# Editing a nanobody against a TetR family regulator

A tyrosine juts from one helix of this target, beside a hydrophobic stretch of isoleucine, leucine and methionine side chains. The protein is a TetR family transcriptional regulator C-terminal domain-containing protein from Bacillota, and the binder was a 114-residue nanobody.

Target: MNTAIESDDTHPELRKKAQKSLERMLQYIKEILYQGIQNCELRSNLDIDALATFIFSALEGGIMLSKLEGNNRHMQFNIESLSKYLEQFSLQSS

Starting nanobody: QVQLVETGGGLVQPGGSLRLSCTASGFTGEILLMTWYRQAPGKQRELVAVILVGDGSANYTDSVRGRFTISRDNTKNMVYLQMNSLKPEDTAVYYCNVNGHRSWGQGTQVTVSS

The predicted pose of the binder on its target:
């Protein structure tokens, strides 16, 4: 994923591979959100495209920052923050 | 209820290897990411390895890169951490997590001593 940001028009073959990986990950996240709505685990009035883009960006940003610093500190922050953020959209059973 | 059970820890000499396993029971949701954390005495829990399920990308903290490998087994709902070339600095309680879930297991102790 970090490759997609660094792979502009100067490396077309690498850019195509990065685009496929991005599309696969984004579609996977959208499916997870959709299944959460269908299973009544998430509120049905969510903008799946916007939320999936946000989740994907936070995870990729966390990886990029973590690689630059040589540790997973930022990825850890992003996982924890995403988890808390997403809980506000959960259908509460109690 | 979601429960995470870590196994495979133990006492090992420097340079040795261990394979940690994590079983997620009671988990019915889709998995986006799987993680291994560790907590050494007097330190905060740190994320040492992550794998994104959608595209299989993984990242490691530099202190374990090249020595540790995170992997998963879709057929058994399990996640693994293969730890090679262990060092005393790797001594910690190791915890797995799935999707940043708020529940944690008891962890498994890894002790590397000469």
């Amino acid at each position: 994923m970090n490759t997609a940001i660094e792979s502009d028009d100067t490396h077309p073959e690498l850019r195509k591979k990065a685009q496929k990986s991005l599309e696969r990950m984004l579609q996977y996240i959208k499916e997870i959100l959709y299944q959460g709505i269908q299973n009544c685990e998430l509120r049905s009035n969510l903008d799946i495209d916007a939320l999936a883009t946000f989740i994907f960006s936070a995870l990729e940003g966390g990886i990029m920052l973590s690689k630059l610093e040589g540790n997973n500190r930022h990825m850890q922050f992003n996982i924890e923050s995403l988890s808390k953020y997403l809980e506000q959209f959960s259908l509460q059973s109690s | 209820q979601v429960q995470l059970v870590e196994t495979g820890g133990g006492l090992v000499q420097p340079g040795g290897s261990l394979r940690l396993s994590c079983t997620a029971s009671g988990f019915t949701g889709e998995i986006l990411l799987m993680t291994w954390y560790r907590q050494a005495p007097g330190k905060q829990r740190e994320l040492v390895a992550v794998i994104l399920v959608g595209d299989g990308s993984a990242n490691y903290t530099d202190s374990v890169r090249g020595r540790f490998t995170i992997s998963r087994d879709n057929t058994k709902n399990m996640v693994y951490l293969q730890m090679n070339s262990l060092k005393p600095e790797d001594t910690a309680v190791y915890y797995c997590n799935v999707n940043g879930h708020r529940s944690w297991g008891q962890g498994t102790q890894v002790t590397v001593s000469s």

Every structure and every shift in binding came from computation, with no measurement to confirm it. Numbering is sequential along each chain and follows no antibody scheme.

In the starting model, CDR1 lay against target Y28, I29, I32 and L59, CDR2 reached M25, I63 and K67, and the framework met N72, M75 and Q76. Each trial edited the current lead, initially this nanobody.

## Trial 1: L33F, L52F, N59G

Following L33F, L52F and N59G, predicted binding was impaired. In CDR1, F33 traded target I79 for L82. In CDR2, F52 reached more of the target, including F56 and E60, but glycine at 59 gave up a hydrogen bond to target N72 and contact with K67. The extra aromatic surface may not have repaid those losses.

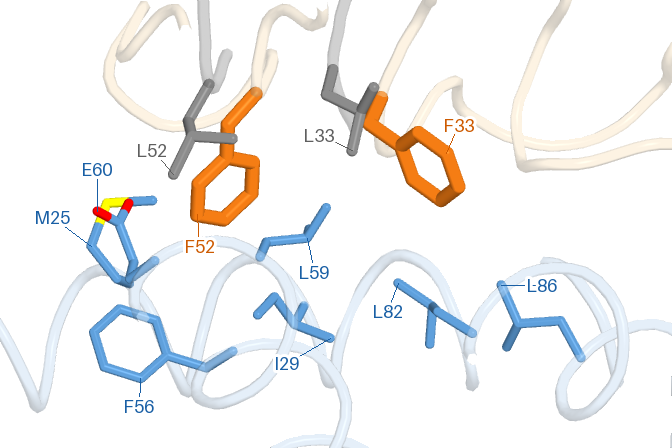
Binder L52F and L33F near target M25, F56, L59 and L82, with old side chains gray, new ones orange and target residues blue. Dashes in these pictures mark polar contacts in a single prediction; a bond that most other predictions lack is treated as absent in the text.

## Trial 2: L32I, D55I

The L32I, D55I variant was expected to associate far less readily than the current lead. Binder L32 had nestled among target Y28, I29, I32 and L59, while D55 hydrogen-bonded to target S21. The variant could not be placed reliably, so no new contacts explain the drop.

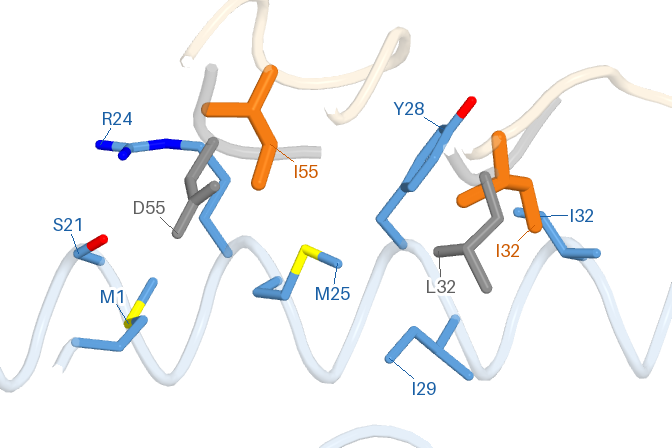
Binder L32I and D55I, overlaid on the earlier pose, near target S21, Y28, I29 and I32.

## Trial 3: G29Y, V53Y

G29Y and V53Y strengthened predicted binding, and both were carried forward. CDR1 position 29 went from no stable contact to grazing target E41. In CDR2, Y53 met target Y28 as valine had. A ring could cover that tyrosine more fully, but such similar contacts explain little.

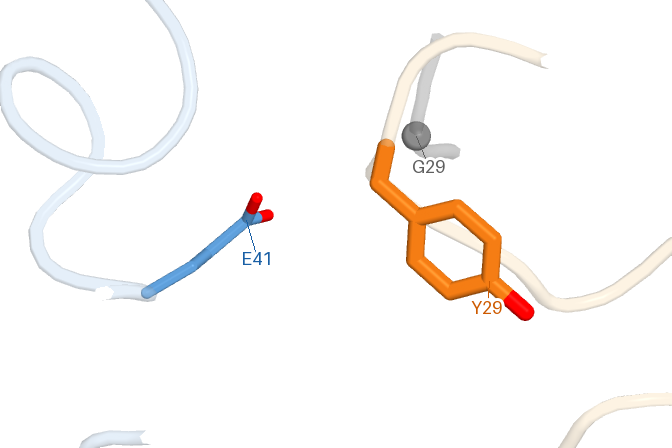
Binder G29Y beside target E41.

## Trial 4: E30D, A58E, G100M

Together, E30D, A58E and G100M favored binding in the model and gave the new lead. The shorter D30 kept target I32, added Y28 and hydrogen-bonded to Q35 through both backbone and side chain. Binder E58 gained a backbone hydrogen bond to target K67. In CDR3, where glycine had offered only a backbone bond to target S83, M100 lay against I79 and L82, a plausible fit for a flexible, nonpolar side chain.

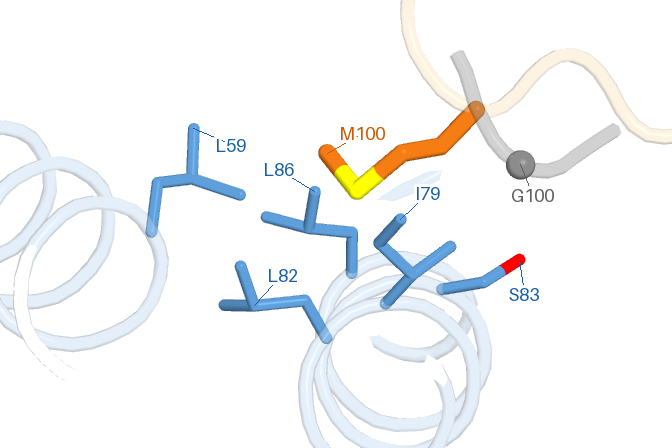
Binder G100M among target L59, I79, L82, S83 and L86.

## Trial 5: H101R, R102K

The H101R, R102K variant was predicted to be neither stronger nor weaker, and the lead stayed. Neither histidine nor arginine at CDR3 position 101 engaged the target steadily. K102 preserved arginine's salt bridge with target E87, suggesting that either positive side chain could serve.

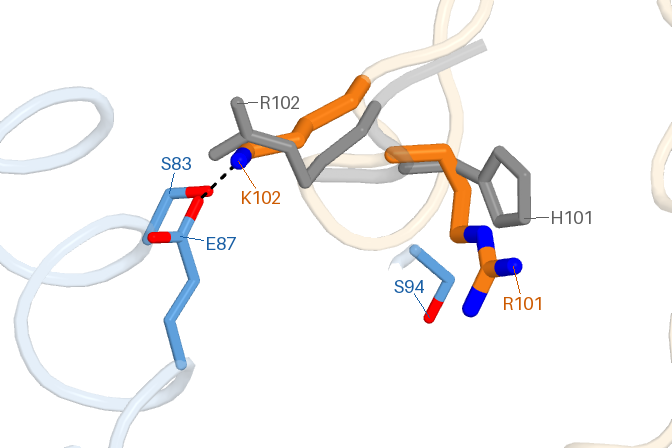
Binder R102K and H101R near target S83 and E87.

## Trial 6: Y29G, D30E

After Y29G and D30E, modelled binding was essentially unchanged, so neither was kept. Glycine dropped the tyrosine's contacts with target I32 and Q35, while E30 still touched target Y28 and I32 but lost the Q35 hydrogen bonds. Those CDR1 contacts seemed dispensable here, which hints that Y53 mattered more in trial 3.

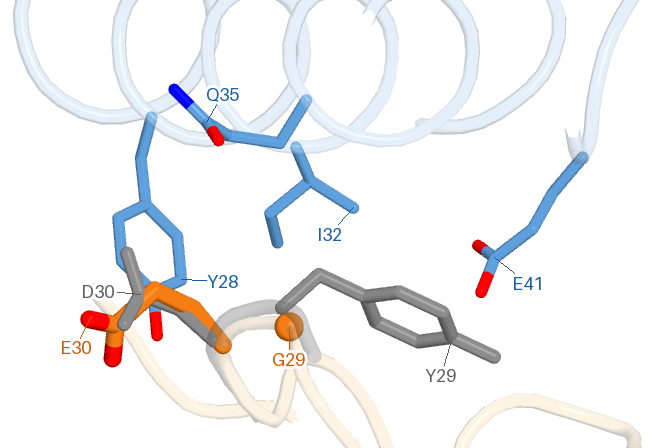
Binder D30E and Y29G near target Y28, I32, Q35 and E41.

## Trial 7: L33G, N59S

With L33G and N59S, the nanobody was expected to associate less readily. Glycine removed the leucine that had rested on target M75 and I79. Binder S59 kept the hydrogen bond to target N72 but no longer reached S66, K67 or the N71 backbone. Either shortening could have been costly.

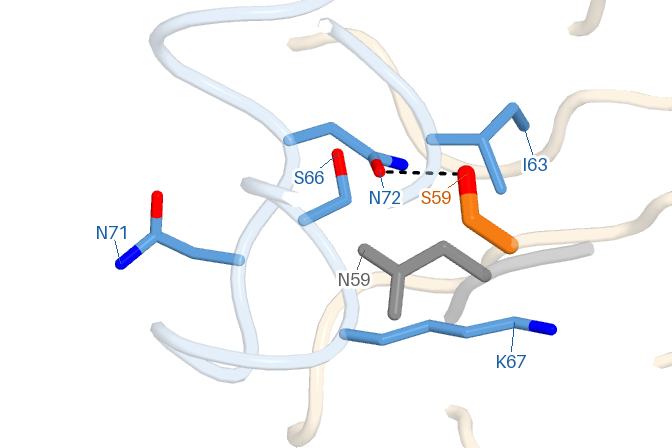
Binder N59S near target S66, K67, N71 and N72.

## Trial 8: I31V, L32M, L33V

I31V, L32M and L33V weakened predicted binding. Binder V31 retained the backbone hydrogen bond to target Y28. M32 shifted from target Y28 and L59 toward I32 and I55, and V33 lost hold of target M75 and I79. All three remained hydrophobic, so reach and shape probably mattered.

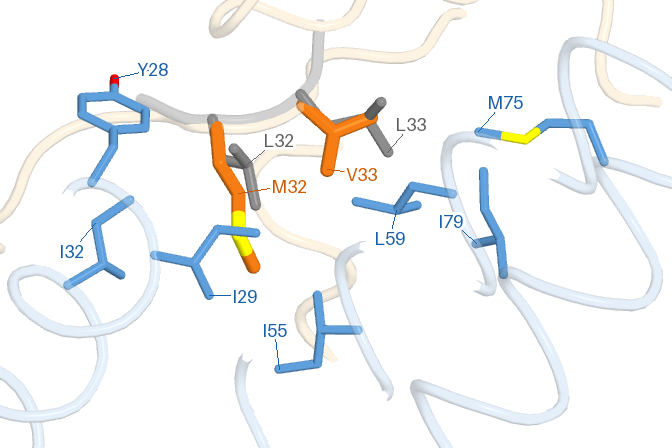
Binder L32M and L33V near target Y28, I32, I55, L59, M75 and I79.

## Trial 9: D30N, L52E, E58F

As a set, D30N, L52E and E58F disfavored binding in the model. Binder L52 had touched target M25, F56, L59 and E60. Glutamate met I63 instead and put a negative charge near target E60, a likely repulsion. Binder N30 also lost the hydrogen bonds to target Q35, while F58 kept the backbone bond to target K67.

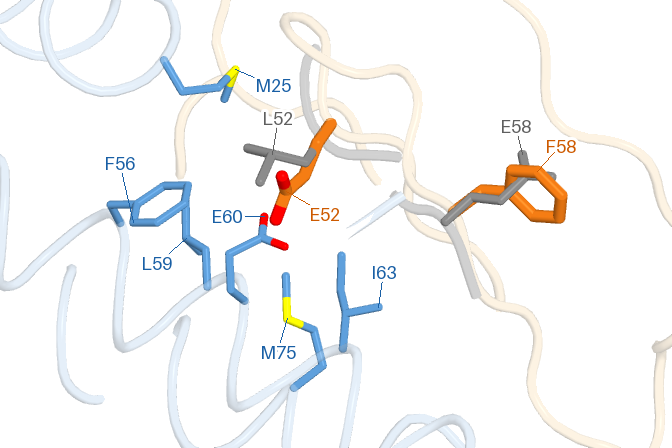
Binder L52E and E58F, with target M25, F56, L59, E60 and I63.

## Trial 10: L32I, Y53V, E58A

The L32I, Y53V, E58A variant was the weaker predicted binder. Isoleucine at 32 exchanged target L59 for I32, and V53 left target Y28 and only brushed M25. Binder A58 preserved the backbone bond to target K67, so the two altered hydrophobic contacts looked the likelier causes.

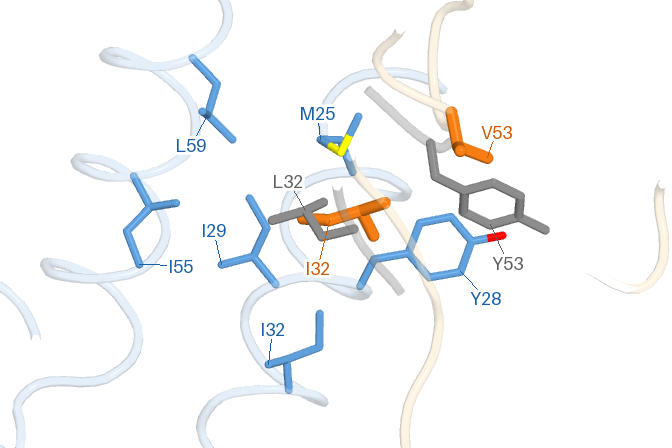
Binder L32I and Y53V near target M25, Y28, I32 and L59.

## Trial 11: D30T, L32R

Following D30T and L32R, computed binding fell sharply. Binder T30 lost target Y28 and Q35 and only skimmed I32. R32 formed a salt bridge with target E31 but abandoned I29 and L59, and binder I31 lost its backbone bond to target Y28. A charged side chain probably suited this greasy patch poorly, even with a partner nearby.

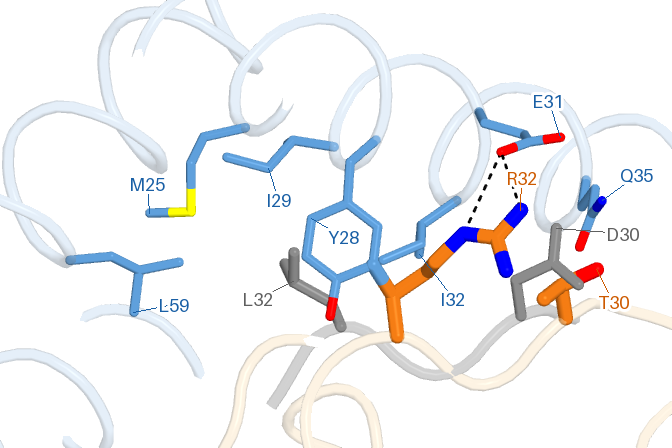
Binder L32R and D30T near target Y28, I29, E31, Q35 and L59.

## Trial 12: Y29H, L32Y, V50F

The Y29H, L32Y, V50F variant was modelled as associating less readily. Binder H29 added a hydrogen bond to target E41, and F50 spread from target M75 to I63, S66 and N72. However, Y32 traded target I29 for I32, and binder D30 lost its bonds to target Q35. The added bulk may have nudged CDR1 aside.

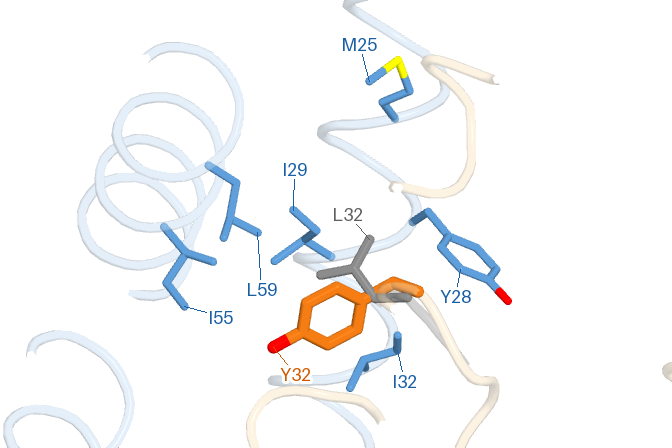
Binder L32Y among target Y28, I29, I32 and L59.

## Trial 13: L32F, G54S, E58A

L32F, G54S and E58A lowered predicted affinity. Binder F32 kept leucine's partners and added target M25 and I32. S54 settled against target M25 and made a backbone bond to S21. Yet A58 lost its bond to target K67, and binder D30 again let go of target Q35. Touching more residues did not seem to mean fitting better.

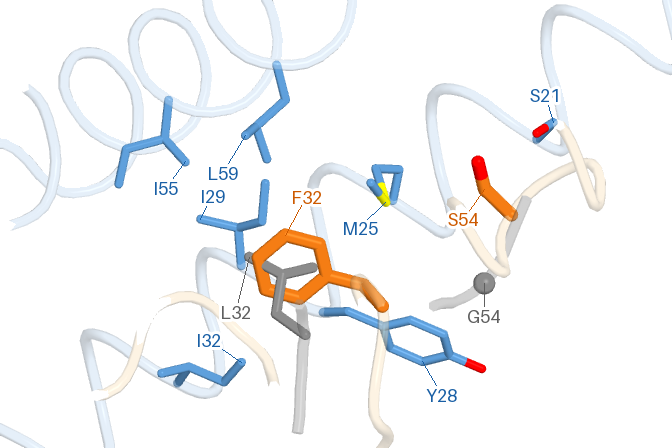
Binder L32F and G54S near target S21, M25, Y28, I32 and L59.

## Trial 14: G54T, S57N, H101R

G54T, S57N and H101R favored binding in the prediction, and this variant became the current lead. In CDR2, T54 contacted target M25 and I29, where glycine had only grazed M25. N57 kept serine's hydrogen bond to target E60 and added one to K67, as an amide that both donates and accepts can. Binder R101, idle in trial 5, now formed a salt bridge with target E41. Their separate contributions were unresolved.

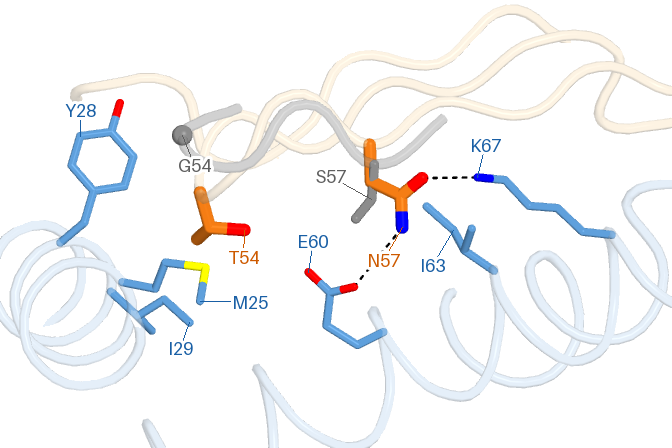
Binder S57N and G54T near target M25, I29, E60, I63 and K67.

## Trial 15: L32Y, T54W, N99I

The L32Y, T54W, N99I variant was a far weaker predicted binder. W54 spread across target M25, Y28, I29, F56 and L59, and CDR3's I99, replacing a marginal contact, reached target L59 and L82. Meanwhile, Y32 moved from target I29 and L59 to I32 and I55, and binder D30 lost target Y28 and I32. The new side chains may have crowded one patch and displaced CDR1.

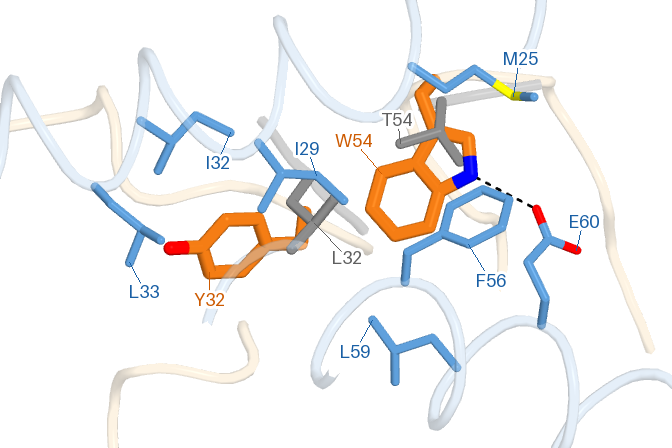
Binder T54W and L32Y near target M25, I29, I32, F56 and L59.

## Trial 16: L33I, T54I, D55N

With L33I, T54I and D55N, predicted binding held level, and the lead was retained. Binder I33 kept target I79 but lost L59, while I54 exchanged target I29 for Y28 and F56. N55 replaced a like-charge pairing with target E60 by a hydrogen bond. Small gains and losses may have cancelled.

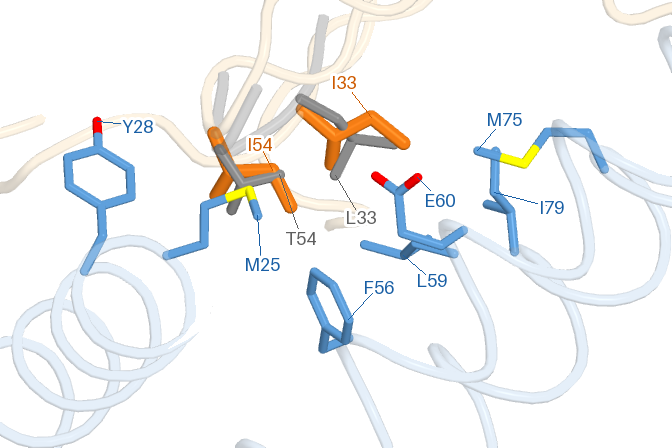
Binder T54I and L33I near target M25, Y28, F56, L59 and I79.

## Trial 17: D30E, M100G

The D30E, M100G variant was expected to associate less readily. Binder E30 kept target I32 but lost Y28 and Q35. G100 retained the backbone bond to target S83 but left I79 and L82. Since D30E was tolerated in trial 6, losing methionine was the likelier cause, although the backgrounds differed.

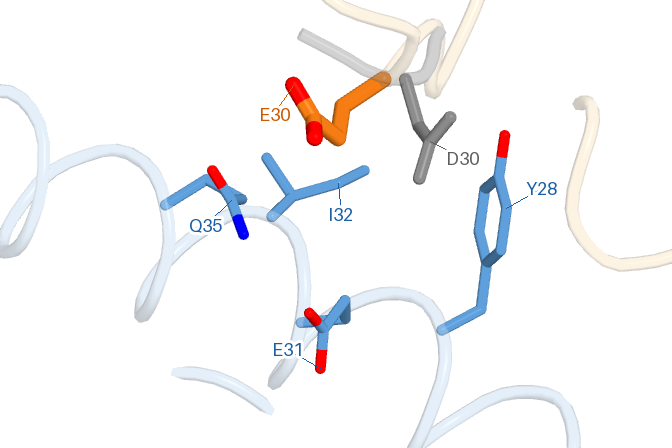
Binder D30E near target Y28, I32 and Q35.

## The overall best design

The trial 14 design came out best, with a confidently modelled interface and far better predicted binding than the start. It carried G29Y, E30D, V53Y, G54T, S57N, A58E, G100M and H101R.

Final nanobody: QVQLVETGGGLVQPGGSLRLSCTASGFTYDILLMTWYRQAPGKQRELVAVILYTDGNENYTDSVRGRFTISRDNTKNMVYLQMNSLKPEDTAVYYCNVNMRRSWGQGTQVTVSS

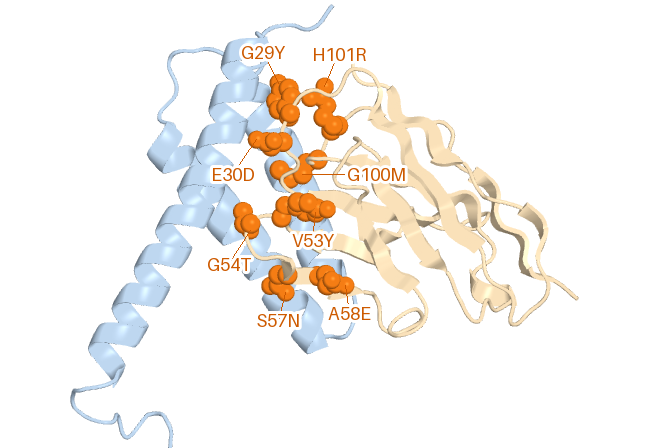
The final complex, with the target pale blue, the binder pale orange and side chains that differ from the start as orange spheres.

## What this target wants

Edits always came in groups, so these preferences are inferences. The predictions favor moderately sized nonpolar side chains over the target's hydrophobic stretch: binder L32 against target I29 and L59, leucine or isoleucine at 33 against target I79, L52 against target L59 and I63, and M100 against target I79 and L82. They also favor Y53 on target Y28 and threonine or isoleucine at 54 on target M25.

Around that core, they favor polar partners: binder D30 for target Q35, N57 for target E60 and K67, N59 for target N72, and positive charges at 101 and 102 for target E41 and E87. Framework contacts with target G70, N72, M75 and Q76 complete the interface.

Above all, the predictions argue against replacing binder L32, since every variant that did so fared worse. They also discourage shrinking binder positions 33, 59 or 100, placing an acid at 52 near target E60, and crowding the core with large aromatic rings.